# Nanobody edits against a bacterial DUF1311 domain-containing protein

The nanobody covered a mixed surface of loops and helices on its target, a bacterial DUF1311 domain-containing protein. The patch took in a loop from early in the chain, a second loop from further along, and the helices beside them. Every structure and change in binding described here was predicted by a computational model, and none was measured.

Target sequence: MRKLLFLLLLFPIFSVRAAEPEILCPGQNTVEMRWCASKGLEESRRALKEQLPQEILEKWEQVTKDVCSVAHAPYREGTIYPQMVVGCDDRLNRVLLEEFRRLGS

Starting nanobody: EVQLVESGGGLVQPGGSLTLSCAASGFTVSETLMAWYRQAPGKKRELVAGIDTGGNTYYMDSVKGRFTISRDNAKNSVYLQMNSLRAEDTAVYYCATYYRISGGYGYGRAFDLWGQGTLVTVSS

This is the structural model for those sequences.
Amino acid sequence: MRKLLFLLLLFPIFSVRAAEPEILCPGQNTVEMRWCASKGLEESRRALKEQLPQEILEKWEQVTKDVCSVAHAPYREGTIYPQMVVGCDDRLNRVLLEEFRRLGS
Amino acid sequence: EVQLVESGGGLVQPGGSLTLSCAASGFTVSETLMAWYRQAPGKKRELVAGIDTGGNTYYMDSVKGRFTISRDNAKNSVYLQMNSLRAEDTAVYYCATYYRISGGYGYGRAFDLWGQGTLVTVSS
Repeated sequence: MRKLLFLLLLFPIFSVRAAEPEILCPGQNTVEMRWCASKGLEESRRALKEQLPQEILEKWEQVTKDVCSVAHAPYREGTIYPQMVVGCDDRLNRVLLEEFRRLGS
Repeated sequence: EVQLVESGGGLVQPGGSLTLSCAASGFTVSETLMAWYRQAPGKKRELVAGIDTGGNTYYMDSVKGRFTISRDNAKNSVYLQMNSLRAEDTAVYYCATYYRISGGYGYGRAFDLWGQGTLVTVSS
């Protein structure tokens, strides 16, 4: 019982993920905005992997990265730029996902 | 009523200075992202400067070092100090905020509260 109780306490350690901070997206400063943008992109990219072959997804992501860099060129040297580009990538992914939703039933 | 009112625009020579003001009512400027946008004739509206709730500022590359955004919480106002003005700075300048917080912040998302704008003309 004492060793089994100790092992049960270790199970929470195995369940410990790095706790995500309590952030209200879209965020209130550049650090939070970057975290929120990264989480949004992670979600939309995961959804695209369900819809696209890996090779096509890689081509899509290369093109959207280039497009988003051009679109936000006026901000390239600013602290807002990283989250602008990541947010742009995420938004384009979601536009594409909407097209797949319309094609499905 | 929730609104933003810009003032301080006018005619100025190249190299001159202007201070734009944005008075807010119906909400507290320190509790939201505040930004200045501008739109020149025939061009897309573009972000010029912003100030977050923590007081961190960010700028369009071409105005960095010449323009300064600031906030006065006692007057519930945001300012844009514009120095070393150039002909390319000629535009209608708008104050804007993201009035409502919603999940999933996409950078490039339109702000949902705008003022009427104030015209800045830089001409020799």

Each mutant was made from the template, the best design up to that point, and compared with it. All edits were in the binder.

## CDR3 and the CDR1 contact with target M33

Y105R, in CDR3, was predicted to bind worse than the starting template. The tyrosine had no steady contact with the target, and the arginine mutant could not be placed with confidence, so the contacts did not explain the loss.

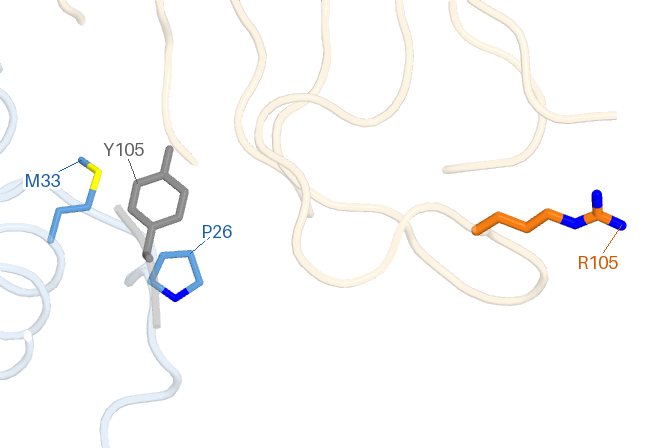
Y105R laid onto the template's pose, with the old side chain in gray, the new one in orange and target P26 and M33 in blue. Throughout, dashed lines are the polar contacts of just the one model drawn; the description keeps to bonds found in a majority of the models.

L33I, in CDR1, decreased predicted affinity. The leucine had rested against target M33, while the mutant had no reliable pose. Isoleucine branches closer to the backbone and may have fitted this spot less well.

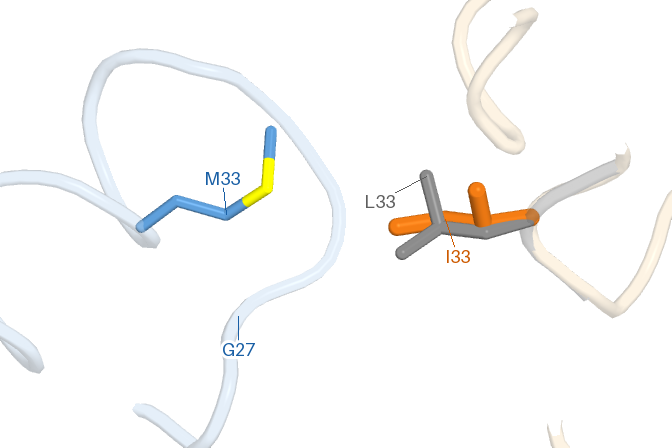
L33I laid onto the template's pose, with target G27 and M33.

## CDR2 and CDR3 along the first target loop

With G54D, in CDR2, predicted affinity increased greatly. The glycine had only grazed target Q28, whereas the aspartate packed against target N29 and hydrogen-bonded to it, a natural pairing of carboxylate and amide. Binder T32 and L33 also gained hydrogen bonds to target Q28, and binder Y58 gained one to the backbone of target T30, suggesting that the whole loop was better seated. This mutant became the template.

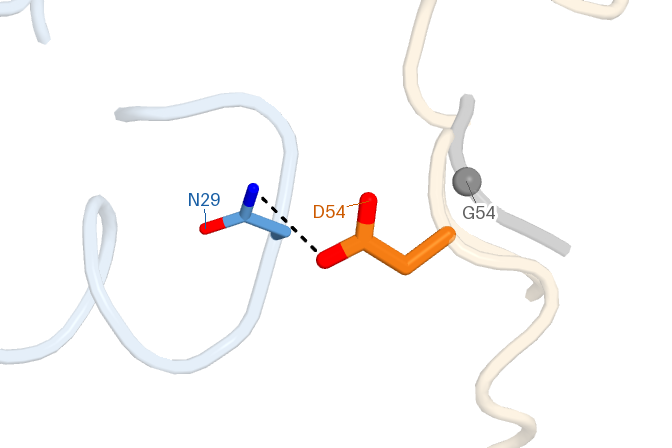
G54D beside target N29.

I101F, in CDR3, left predicted affinity about the same. The isoleucine had touched target L24, and the larger ring reached target P26 and Q28 as well. The wider contact brought no clear benefit, and I101 stayed.

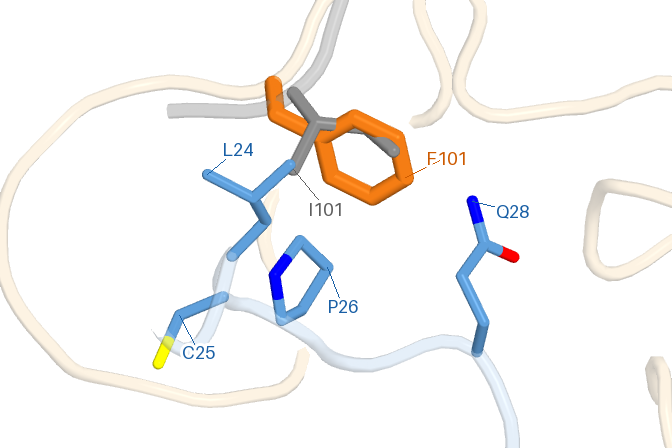
I101F with target L24, C25, P26 and Q28.

## CDR3 near target R91

The CDR3 mutant R109D was predicted to bind better. The arginine had made no lasting contact, and the aspartate just brushed target R91. Swapping a positive charge for a negative one near that arginine probably helped, although binder T32 and D54 lost their hydrogen bonds to target Q28 and N29. R109D was carried forward with G54D.

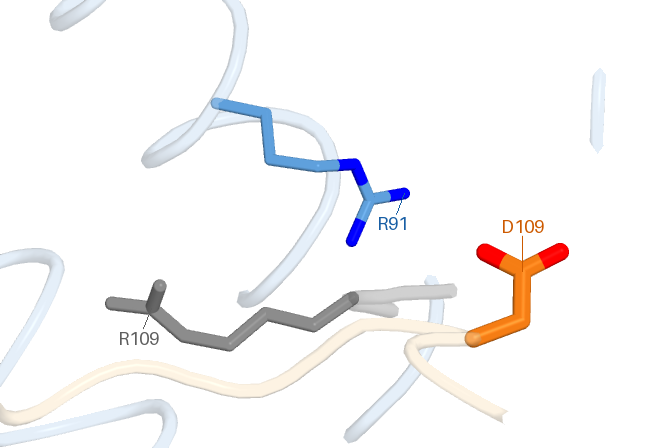
R109D near target R91, with the old binder laid onto the new pose.

## CDR2 across the two target loops

Y58D, in CDR2, sharply decreased predicted affinity. The tyrosine had bridged two parts of the target, hydrogen-bonding to T30 while lying against M33, T79 and I80. The aspartate stayed on target T79 and I80 and hydrogen-bonded to the former, but gave up T30 and M33. Binder G106 and Y107 lost helix contacts too, and a new bond from binder K64 to target E77 did not compensate. The short, charged side chain apparently could not span this partly hydrophobic site.

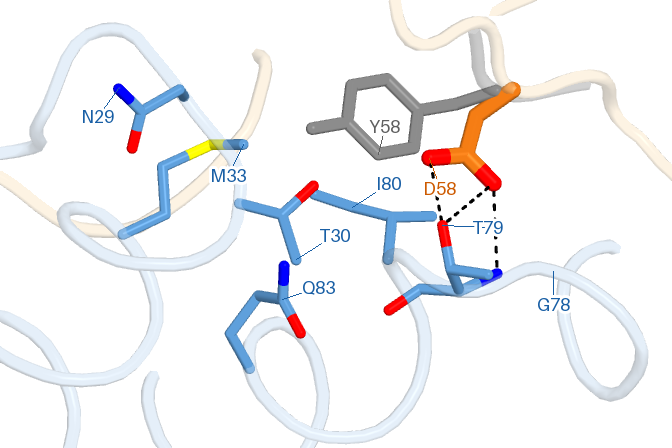
Y58D among target T30, M33, T79 and I80.

T53Y, also in CDR2, was predicted to bind far worse. The threonine had held target Q28 through packing and hydrogen bonds to its backbone. No dependable pose emerged for the mutant, so crowding by the large ring was only a possible explanation.

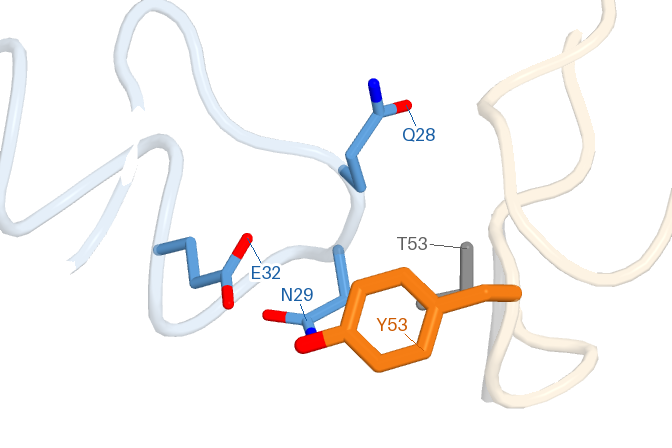
T53Y laid onto the template's pose, with target Q28, N29 and E32.

## CDR3 against the target helices

Predicted affinity fell steeply with Y107H. The tyrosine had nestled among target M33, A37, Q83, M84 and G87, with its backbone hydrogen-bonded to target R91. The histidine touched only target R94. A smaller, more polar ring was probably a poor match for a surface lined by two methionines.

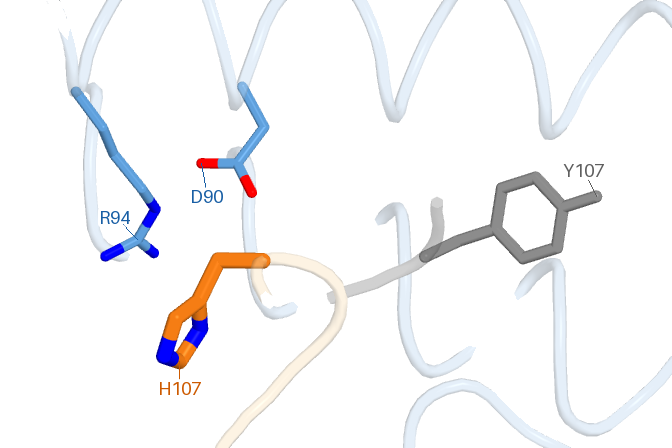
Y107H with target D90 and R94, the old binder laid onto the new pose.

G106Y increased predicted affinity. The glycine had formed a backbone hydrogen bond with target C36, and the tyrosine instead lay against target M84, G87 and R91. A glycine in a helix, such as target G87, leaves a hollow that a flat ring can cover, which may have contributed.

Other contacts changed as well. Binder T32 and D54 regained their hydrogen bonds, and binder G103 formed a backbone bond with target C25. Binder Y105 left target W35, and binder Y107 left target A37 and G87. G106Y joined the template.

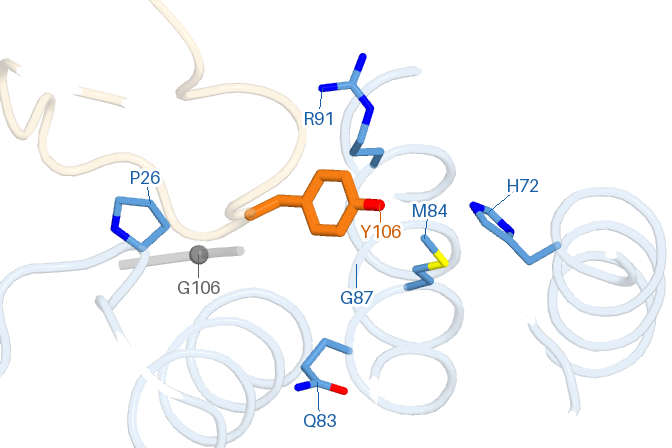
G106Y with target M84, G87 and R91, the old binder laid onto the new pose.

Y106F was predicted to bind worse. Without the hydroxyl, the ring kept target G87 and R91 but lost M84, and the hydrogen bonds from binder T32 and D54 disappeared. The hydroxyl had shown no hydrogen bond to the target, so it may have helped by positioning the ring.

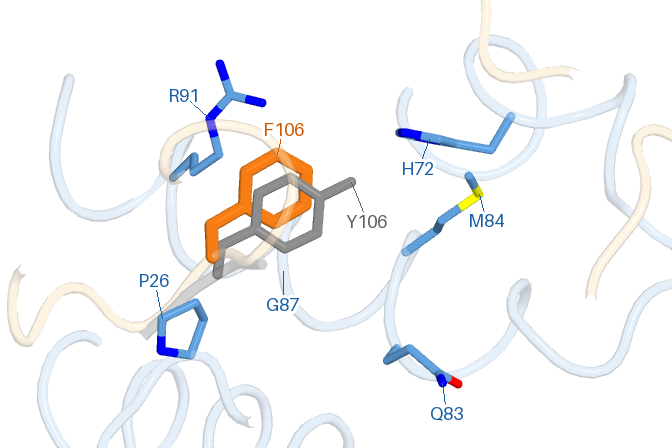
Y106F among target H72, Q83, M84, G87 and R91.

G104S made no appreciable difference to predicted affinity. Glycine and serine both only skimmed target C25 and P26, although binder T32 lost its bond to target Q28. The template kept the glycine.

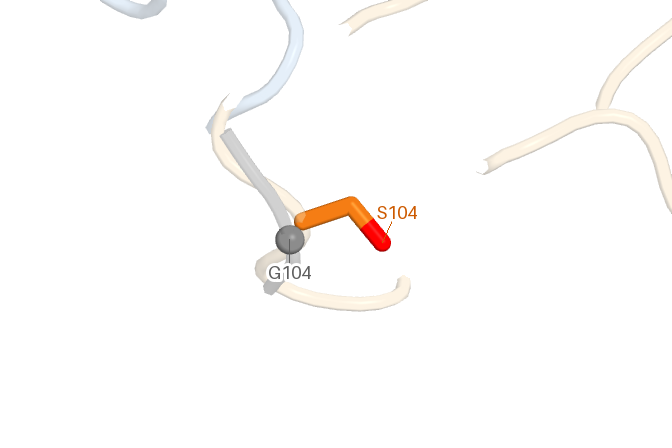
G104S, with no target residue close enough to be drawn.

## CDR2 around target T30

Y58D, made this time on the template containing Y106, was predicted to bind much worse. The aspartate packed against target G78, T79 and I80 and hydrogen-bonded to the last two, but again lacked the tyrosine's contacts with target T30 and M33. Binder T32, D54 and G103 also lost contacts with the first loop. In both backgrounds, extra hydrogen bonds on one side seemed a poor substitute for a ring that reached both.

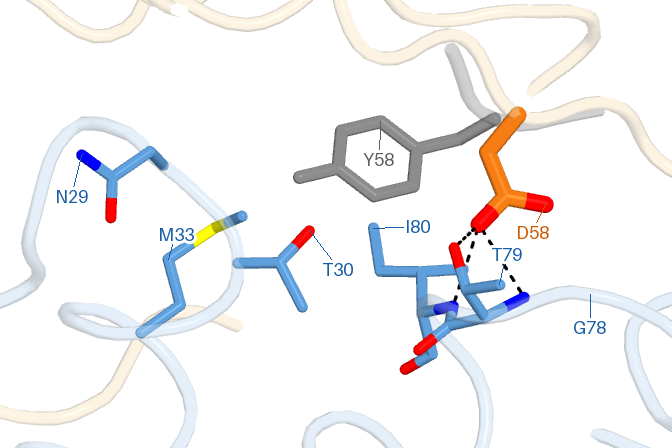
Y58D with target T30, M33, G78, T79 and I80.

N56Y caused a large decrease in predicted affinity. The asparagine had lightly touched target T30, and the tyrosine made equally faint contact with target R34. The binder shifted, and its T32, D54 and G103 lost their hydrogen bonds to the first loop. The cost probably came from this displacement, since the asparagine itself had contacted so little.

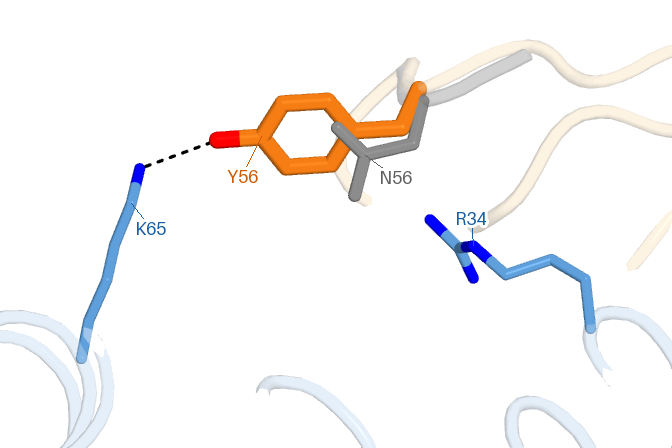
N56Y with target R34 and K65, the old binder laid onto the new pose.

## CDR3 between the helices and target P26

The Y106I mutant was predicted to bind far worse. The tyrosine's packing on target M84, G87 and R91 gave way to marginal contact with target C25 and P26. Binder Y105 also came away from target C36 and G40, and binder G103 lost its backbone bond. Taken with the milder loss for phenylalanine, this suggested that a flat aromatic shape mattered more than hydrophobicity alone.

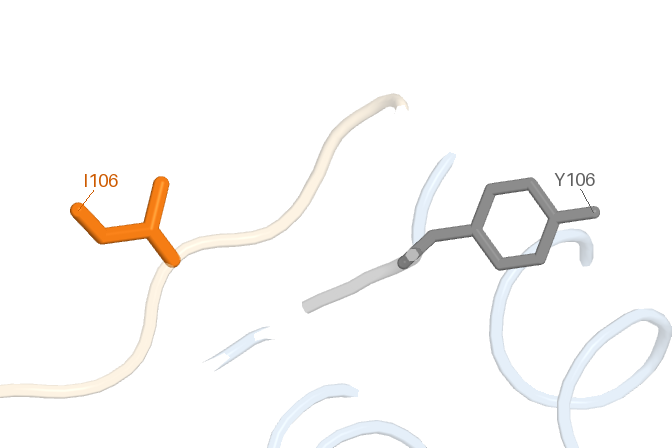
Y106I, with the old binder laid onto the new pose and no target residue near enough to be drawn.

Y98L lowered predicted affinity. The tyrosine had run along target P26, G27 and Q28 and hydrogen-bonded to the backbone of G27. The leucine kept target P26 and Q28, bonding to the latter through its own backbone, but lost G27. Binder T32 and D54 lost their hydrogen bonds, and binder Y106 left target M84. Leucine likely lacked the reach and polar tip to follow the loop.

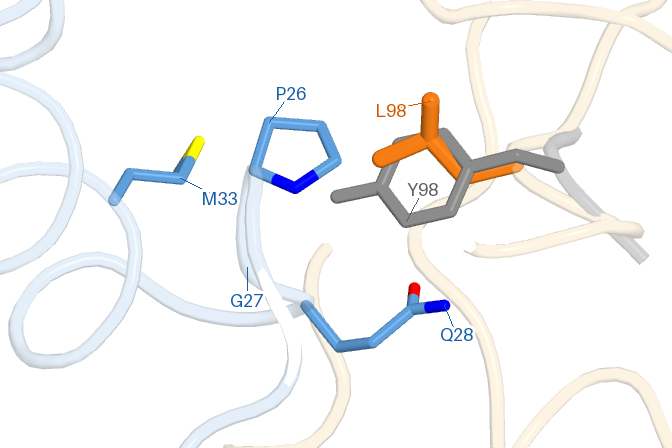
Y98L beside target P26, G27, Q28 and M33.

With D109V, predicted affinity decreased greatly. The valine settled against target P26, where the aspartate had been just within reach of target R91. Binder L33 gained packing on target Q28, but binder D54 and G103 lost hydrogen bonds and binder Y105 left target C36. Aspartate had thus outranked both arginine and valine, consistent with a preference for negative charge here.

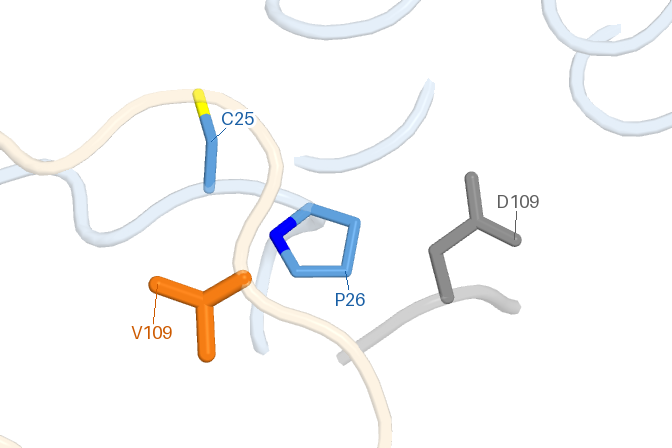
D109V with target C25 and P26, the old binder laid onto the new pose.

## The whole interface

The best design carried G54D, G106Y and R109D. It was predicted to bind far better than the starting nanobody, and its interface was modelled with confidence.

Final sequence: EVQLVESGGGLVQPGGSLTLSCAASGFTVSETLMAWYRQAPGKKRELVAGIDTDGNTYYMDSVKGRFTISRDNAKNSVYLQMNSLRAEDTAVYYCATYYRISGGYYYGDAFDLWGQGTLVTVSS

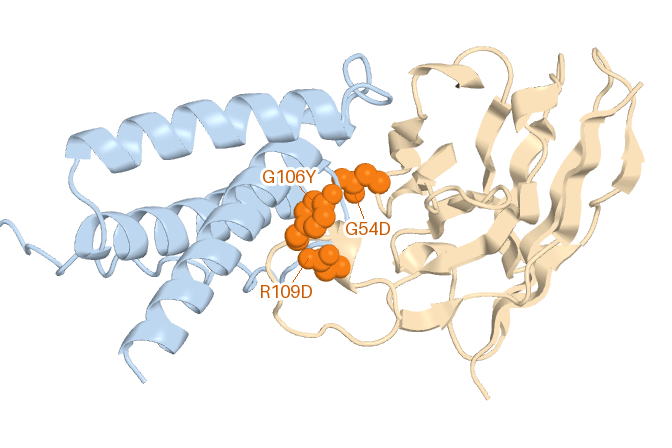
The final complex, with the target in pale blue, the binder in pale orange and the side chains changed by G54D, G106Y and R109D as orange spheres.

The predictions favored a binder that held the target's first loop and adjoining T30 with many hydrogen bonds. These came from short polar side chains at binder T32, D52, T53 and D54, from Y98, and from the backbones of L33 and G103. Framework residues L47, M60 and D61 covered target P74 to E77, though no edit tested them.

Against the helices, the predictions favored tyrosines. Binder Y58 bridged target T30 and I80, binder Y106 covered target M84, G87 and R91, and binder Y107 lay against target M33 and M84. Binder Y105 packed along target C36, K39 and G40 and hydrogen-bonded to target E43. Near target R91, aspartate was preferred at binder position 109.

The predictions argued against bulky rings at binder positions 53 and 56, isoleucine at 33, arginine at 105, arginine or valine at 109, and smaller replacements for the tyrosines at 58, 98, 106 and 107. Phenylalanine at 101 and serine at 104 were tolerated but brought no predicted gain.